Shaping a nanobody around a methionine on an EsaB/YukD family protein

A methionine on a short helix formed the centre of this site, with two glutamates on the same helix, a beta strand to one side and a loop just beyond. It belonged to the target, an EsaB/YukD family protein from Lachnospiraceae, and the binder was a 125-residue nanobody. All the structures and outcomes here were computed, and no binding was measured at the bench.

Target sequence: MILVDIYIPSVDKNYDFQVNENISVDNLTMEISEMIGNETKSGKIRETEDFMLCSLDQNKVLKKYNTLKDCGIKNGSRLMLV

Starting nanobody, numbered sequentially rather than by an antibody scheme: QVQLVESGGGSVQAGGSLRLSCAASGRTDSIYTVAWFRQAPGKERENVAVILLSGGTIYYAESVKGRFTISRDNAKNTVYLQMNSLKPEDTAVYYCAARVGSYGSAIDASDYDYWGQGTQVTVSS

The predicted pose of the binder on its target:
């Protein structure tokens, strides 16, 4: 388990999550959506969006099918979900 | 269909530790998310910690980060809240809650389906 900070621009908030470093980027994206909610406004948004998980430390988009460990994500890594 | 029973509450001096347990029974295979919430007198119920049971992602409220640890046993029928470095501000009734779906927000109490009766935690200075 590693602690990551995730900035979510749509709500302009940072969240700290403890995550398994062997989780894939796409699975983590889904779990973050479940944690904070998948409704971005007062409408019903049920469709799966093409979210991108970005490393602010590495300044790049993380590949969906890689694990966080494969991407070099560690304790204290700063991420952004768009 | 799901019953939740909290235990482990009590009184402790500031700086002390307590471990809360949330034992689930009934149709526990359907539980997707478990969380701890708390409510202090005169305040709204607030999220303390959340664990998503499929991927294991964990969220802690800012006020408890580094002091509290949520965990589950290998049988996945019991969830724990280890509370260390307790402060008088942690005094509250602590509730275990469970969510069977993935709809909504796991940090929002209004999206939880099942609730325990609560256990009192009192931290004296």
């Amino acid at each position: 388990m590693i602690l990551v900070d995730i900035y979510i621009p749509s709500v302009d908030k940072n969240y700290d999550f403890q995550v398994n470093e062997n989780i894939s980027v796409d699975n983590l994206t889904m779990e973050i959506s479940e944690m904070i909610g998948n409704e971005t406004k007062s409408g019903k948004i049920r469709e799966t969006e093409d979210f991108m998980l970005c490393s602010l430390d590495q300044n790049k988009v993380l590949k969906k099918y890689n694990t966080l460990k494969d991407c070099g994500i560690k304790n204290g890594s700063r991420l952004m979900l768009v | 269909q799901v019953q939740l029973v909290e235990s482990g509450g009590g009184s402790v001096q500031a700086g002390g530790s307590l471990r809360l347990s949330c034992a689930a029974s009934g149709r526990t295979d359907s539980i997707y998310t478990v969380a701890w919430f708390r409510q202090a007198p005169g305040k709204e119920r607030e999220n303390v910690a959340v664990i998503l049971l499929s991927g294991g992602t964990i969220y802690y409220a800012e006020s408890v980060k580094g002091r509290f640890t949520i965990s589950r046993d290998n049988a996945k029928n019991t969830v724990y809240l280890q509370m260390n470095s307790l402060k008088p501000e942690d005094t509250a009734v602590y509730y275990c809650a469970a969510r069977v779906g993935s709809y909504g927000s796991a940090i929002d109490a209004s999206d939880y389906d099942y609730w325990g009766q609560g256990t009192q935690v009192t931290v004296s200075s």

In the starting model, the nanobody surrounded target Met35 with Val50, Leu52 and Tyr59 from CDR2 and Ala106 and Ile107 from CDR3. Its Gly55 and Thr57 hydrogen-bonded to target Glu31, its Ile58 paired backbone to backbone with target Gln18, and framework Lys65 formed a salt bridge with target Asp16. Each round made substitutions in the current lead, initially this design.

Round 1 put serine in place of Gly55, phenylalanine in place of Tyr59, proline in place of Ser102 and alanine in place of Gly104. Predicted engagement of the target waned sharply. Phe59 kept the packing on target Phe17 and Met35 and added Tyr15, and Ser55 still bonded to Glu31. But Pro102 only grazed target Glu34, where serine had packed, and Ile107 stopped packing on Met35, suggesting that CDR3 had loosened.

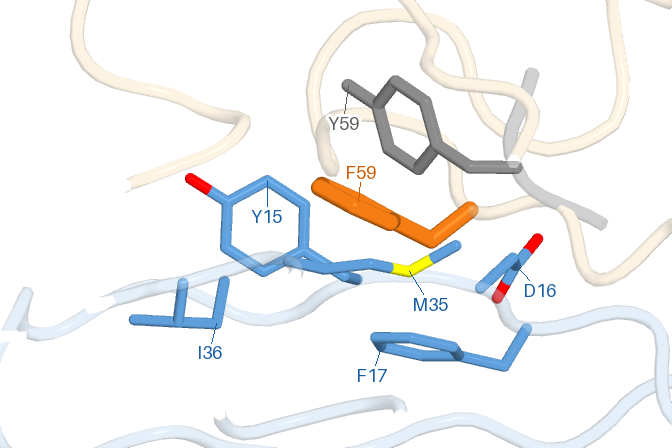
Phenylalanine (orange) in place of Tyr59 (gray), with target residues in blue, including Tyr15, Phe17 and Met35. These views use one predicted model apiece and draw its polar contacts as dashes; a bond that most other predictions lack is treated as absent in the text.

With threonine in place of Ser102 and arginine in place of Ile107, round 2 looked in the prediction like a much worse binder than the current lead. The original CDR3 residues had rested on target Glu34 and Met35, respectively. The variant could not be placed reliably, so there were no new contacts to explain the result.

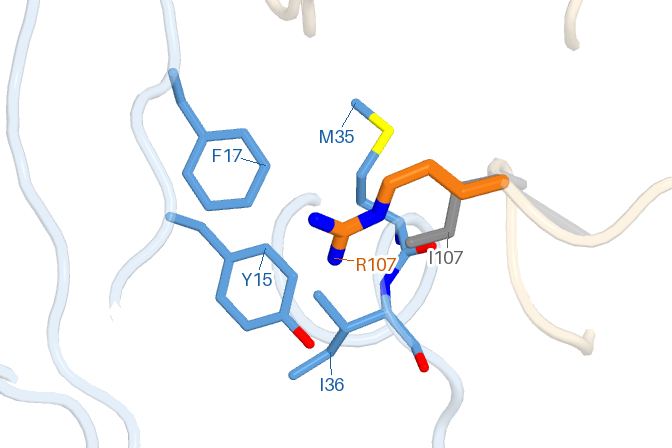
Arginine in place of Ile107, overlaid on the earlier pose near target Tyr15, Met35 and Ile36.

Round 3, with lysine in place of Gly104 and phenylalanine in place of Ser105, was set against the current lead, and its computed binding was far inferior. Gly104 had skimmed the end of the target helix, and Ser105 had hydrogen-bonded to the Met35 backbone. No dependable pose emerged; two large side chains may have overfilled this close approach.

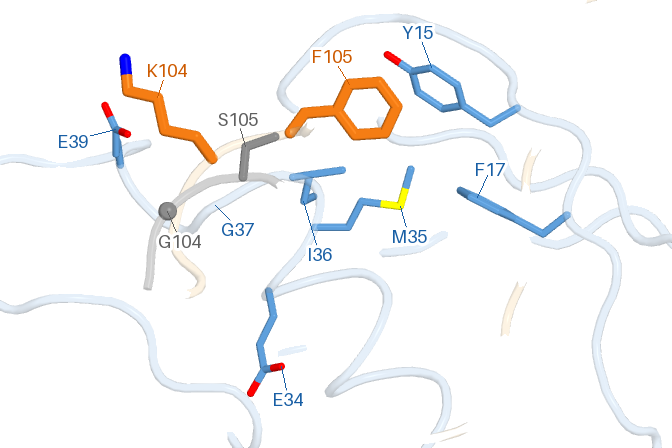
Lysine in place of Gly104 and phenylalanine in place of Ser105, near target Glu34, Met35 and Gly37.

Round 4 brought serine in place of Val50 and leucine in place of Ile58, and modelled engagement persisted essentially unchanged. Leu58 kept isoleucine's contacts with target Met1 and Gln18. Ser50 largely gave up valine's hold on Met35, and the nanobody's Tyr59 lost that contact too. Meanwhile its Thr57 reached Met35 and its Tyr60 bonded to target Asp16 and Gln18, perhaps compensating. The lead stayed as it was.

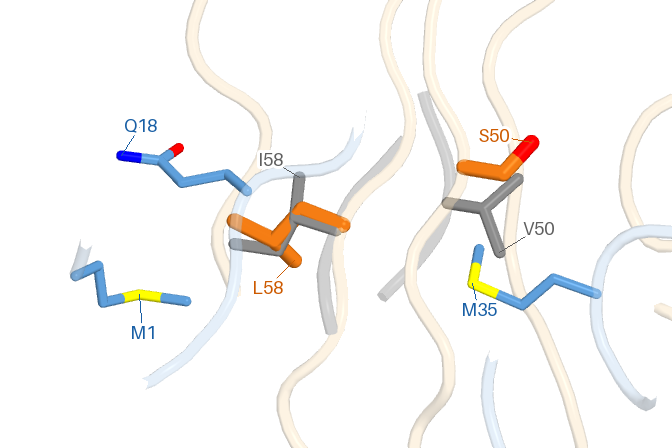
Serine in place of Val50 and leucine in place of Ile58, with target Met1, Gln18 and Met35.

Round 5 combined arginine in place of Tyr32, histidine in place of Gly55, lysine in place of Tyr103 and leucine in place of Ile107. It looked like a far weaker binder by prediction. Tyr32 of CDR1, Gly55 and Ile107 had hydrogen-bonded to target Glu34, Glu31 and Met35, respectively, while Tyr103 had no stable contact. Without a trustworthy pose, no single cause could be identified.

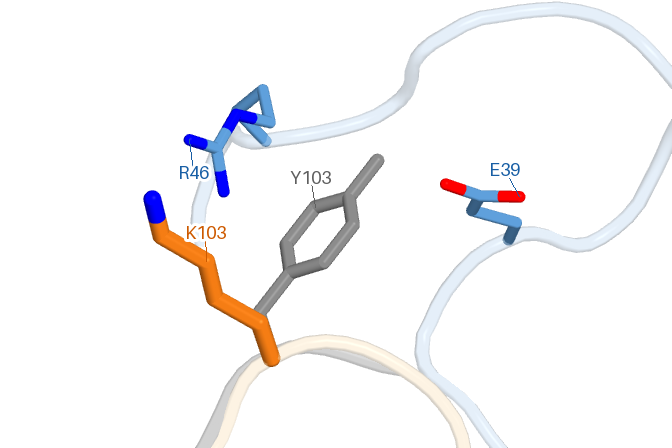
Lysine in place of Tyr103, overlaid on the earlier pose near target Glu39 and Arg46.

Round 6 set alanine in place of Val50 and tryptophan in place of Tyr103, and computed binding was inferior to the current lead's. Trp103 gained packing on target Glu39, Thr40 and Lys41, while Ala50 scarcely reached Met35. The new contact at the rim may not have repaid the loss at the centre, although Ser50 had been tolerated with a different partner.

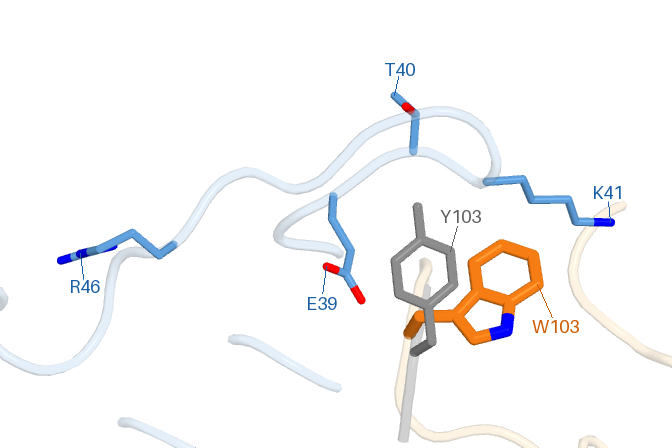
Tryptophan in place of Tyr103, beside target Glu39, Thr40 and Lys41.

In round 7, with phenylalanine in place of Ile58 and histidine in place of Gly104, predicted engagement fell steeply, and the pose became uncertain. Ile58 had paired with the target strand at Gln18, and Gly104 had lain against the helix end. Either ring could have been too bulky for its position.

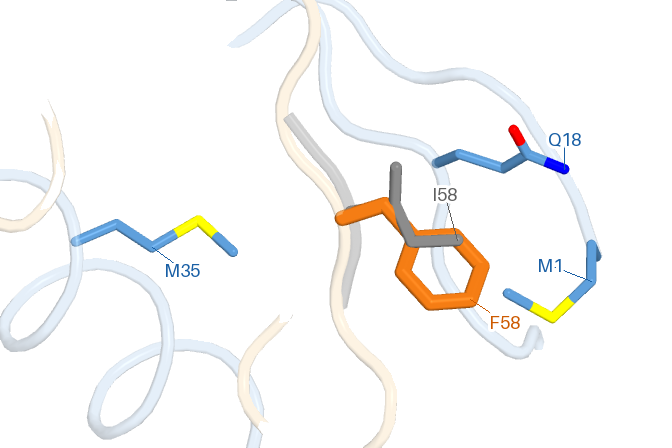
Phenylalanine in place of Ile58, with target Met1, Gln18 and Met35.

Round 8, with methionine in place of Ala106 and phenylalanine in place of Ile107, looked like a much poorer binder in the model. Met106 kept alanine's backbone bond to target Met35 but lost the one to Glu34. Phe107 left Met35 for Tyr15 and Ile36, and the nanobody's Ser105 and Tyr59 also lost their Met35 contacts. The extra bulk apparently pried the binder away from the methionine.

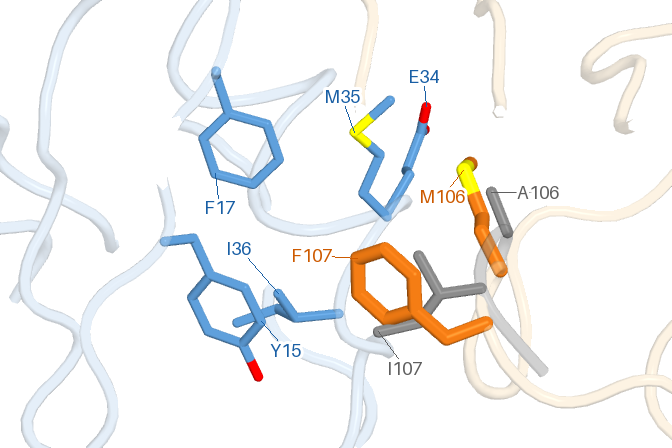
Methionine in place of Ala106 and phenylalanine in place of Ile107, around target Tyr15, Met35 and Ile36.

Round 9 tested leucine in place of Gly55 and glutamine in place of Tyr59, and predicted binding proved far inferior. The contacts did not explain this. Leu55 kept the backbone bond to target Glu31 and added packing on Ile23, Asn27 and Glu31, while Gln59, like tyrosine, lay on Phe17 and Met35.

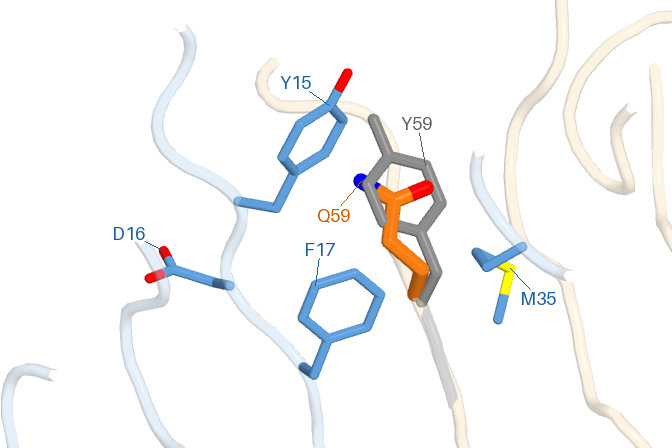
Glutamine in place of Tyr59, beside target Phe17 and Met35.

Round 10 placed proline in place of both Ile58 and Ser105, and glutamate in place of both Ser102 and Gly104. Computed engagement dropped heavily, leaving no credible pose. Proline lacks a backbone NH, which could have disrupted the pairing with target Gln18, and it has no hydroxyl to offer Met35. The glutamates also brought negative charge toward target Glu34 and Glu39, a likely source of repulsion.

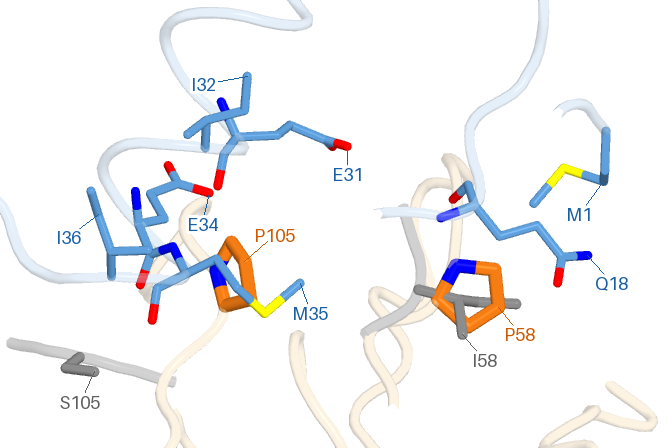
Proline in place of Ile58 and Ser105, overlaid on the earlier pose near target Gln18, Glu34 and Met35.

With alanine in place of Ser54 and lysine in place of Tyr103, round 11 looked like a better binder in the prediction and became the current lead. Ala54 only brushed target Glu31, as serine had, and Lys103 came into faint contact with Glu39. Such light contacts explained little, though a positive charge plausibly suited this acidic surface.

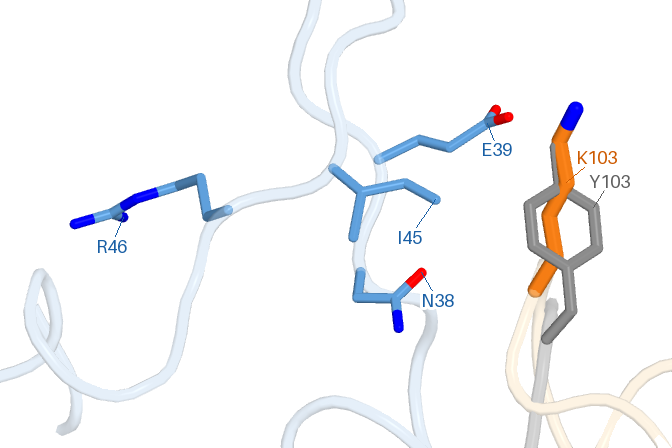
Lysine in place of Tyr103, near target Asn38, Glu39 and Ile45.

Round 12, with asparagine in place of Tyr59 and leucine in place of Ile107, was practically indistinguishable from the current lead in computed binding and was not kept. Asn59 preserved the packing on target Phe17 and Met35 and added a hydrogen bond to the Asp16 backbone. Leu107 held Met35 and reached Tyr15, while the nanobody's Ile58 slipped off target Met1. An aromatic ring was evidently not essential at 59.

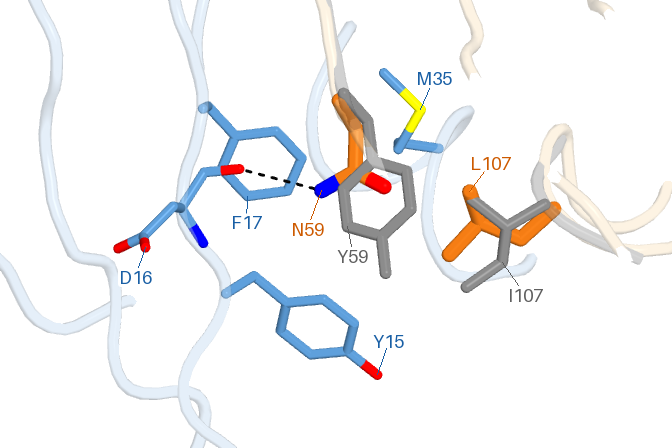
Asparagine in place of Tyr59 and leucine in place of Ile107, with target Tyr15, Asp16, Phe17 and Met35.

Round 13 introduced leucine in place of Tyr59 and tyrosine in place of Ala106, and predicted engagement weakened greatly. Both original residues had packed on target Met35, and the variant found no convincing pose. A tyrosine was probably hard to accommodate where alanine's backbone had bonded directly to the helix, though Leu59 may have contributed.

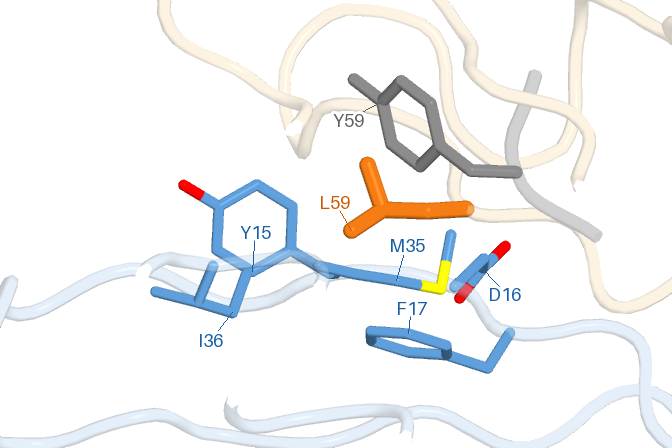
Leucine in place of Tyr59, near target Tyr15, Phe17 and Met35.

Round 14, with threonine in place of Ser102 and tyrosine in place of Asp111, looked like a stronger binder in the model, and both were carried forward. Thr102 stayed on target Glu34 and added a backbone hydrogen bond to Asn38. Whereas Asp111 had made no lasting contact, Tyr111 packed on and hydrogen-bonded to target Glu39. The nanobody's Lys103 now lay against Glu39 and Ile45 and bonded to the Gly43 backbone. Removing an acid may have helped CDR3 settle onto this loop.

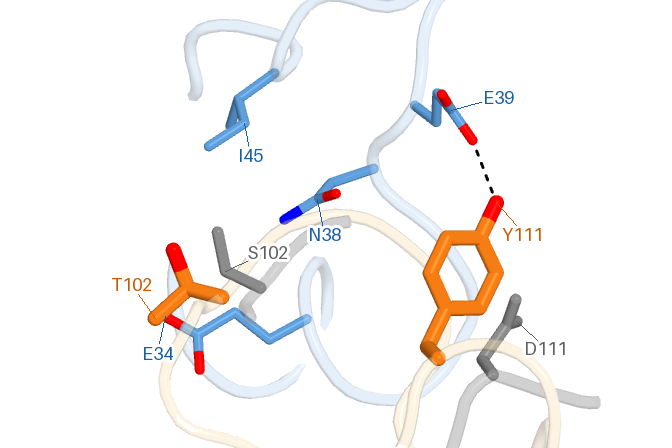
Threonine in place of Ser102 and tyrosine in place of Asp111, with target Glu34, Asn38 and Glu39.

Round 15 put lysine in place of Tyr32, threonine in place of Val100, arginine in place of Ile107 and proline in place of Ala109. Its predicted binding was superior, and it became the current lead. Positions 32, 100 and 109 had no persistent target contact in the preceding lead or in this variant. Arg107 exchanged isoleucine's packing on target Met35 for a hydrogen bond to its backbone, while Ala106 lost its own bond there. The nanobody's Arg99 gained a salt bridge to target Glu34, and Leu52 packed on that glutamate. Thr102 and Arg107, the unfavorable pair of round 2, were now together again, so their effect seemingly depended on the surrounding residues.

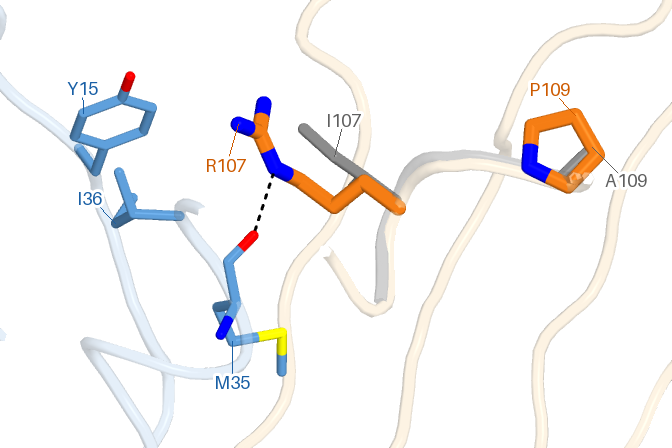
Arginine in place of Ile107 and proline in place of Ala109, with target Tyr15, Met35 and Ile36.

With tyrosine in place of Gly56 and lysine in place of Gly104 in round 16, modelled engagement waned markedly. Tyr56 remained as peripheral as glycine. Gly104 had by then been bonding through its backbone to target Asn38, and Lys104 lost that grip, as did the nanobody's Thr102. Ala106 regained its Met35 bond, but a side chain at 104 probably kept CDR3 off the target loop.

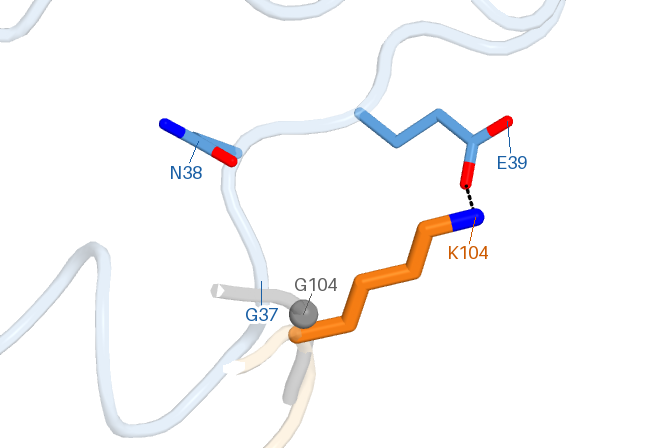
Lysine in place of Gly104, beside target Gly37, Asn38 and Glu39.

Round 17, with serine in place of both Thr57 and Ala106, looked like a far worse binder by computation. Ser57 kept the hydrogen bonds to target Glu31 but, lacking threonine's methyl group, stopped packing on Phe17. Ser106 kept the backbone bond to Glu34 but no longer packed on Met35. The Arg99 salt bridge and Tyr111 packing also disappeared, suggesting that these small nonpolar contacts helped seat the whole nanobody.

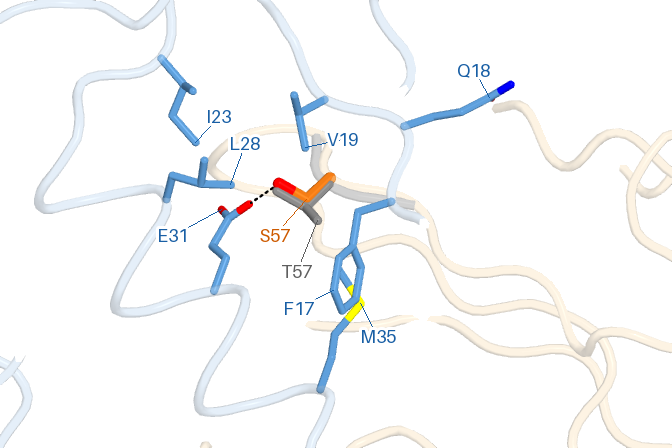
Serine in place of Thr57, with target Phe17, Glu31 and Met35.

The best design overall came from round 15, with a confidently modelled interface and predicted binding far better than at the start. It carried Lys32, Ala54, Thr100, Thr102, Lys103, Arg107, Pro109 and Tyr111, none of which was tested alone.

Final sequence: QVQLVESGGGSVQAGGSLRLSCAASGRTDSIKTVAWFRQAPGKERENVAVILLAGGTIYYAESVKGRFTISRDNAKNTVYLQMNSLKPEDTAVYYCAARTGTKGSARDPSYYDYWGQGTQVTVSS

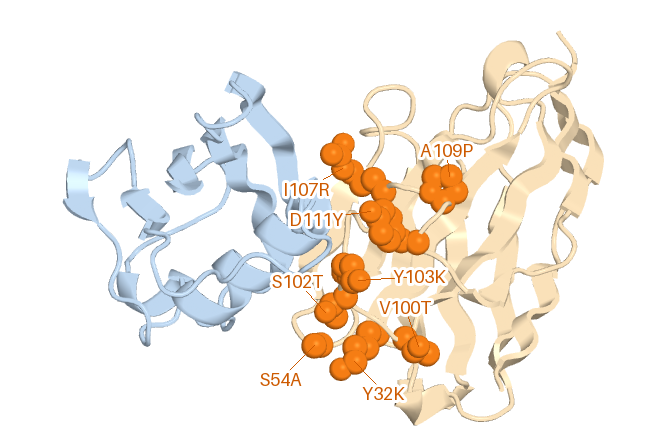
The final complex, with the target pale blue, the nanobody pale orange and side chains that differ from the start as orange spheres.

The predictions favored a binder that enclosed target Met35 with Val50, Leu52, Tyr59 and a small, nonpolar Ala106, while Ser105 and Arg107 bonded to the methionine's backbone. On the strand side, they favored threonine at 57 to serve both target Glu31 and Phe17, isoleucine or leucine at 58 to pair with Gln18, and Lys65 opposite Asp16. The acidic helix and loop suited positive charges and hydrogen-bond donors: the binder's Arg99 and Thr33 at target Glu34, its Thr102 and Gly104 backbones at Asn38, and its Lys103 and Tyr111 at Glu39.

The changes to avoid were replacing Gly55, Gly104 or Ala106, putting a ring or proline at 58 or 105, and adding acids to CDR3. Every variant with one of these was predicted to bind much worse, though always in company with other substitutions.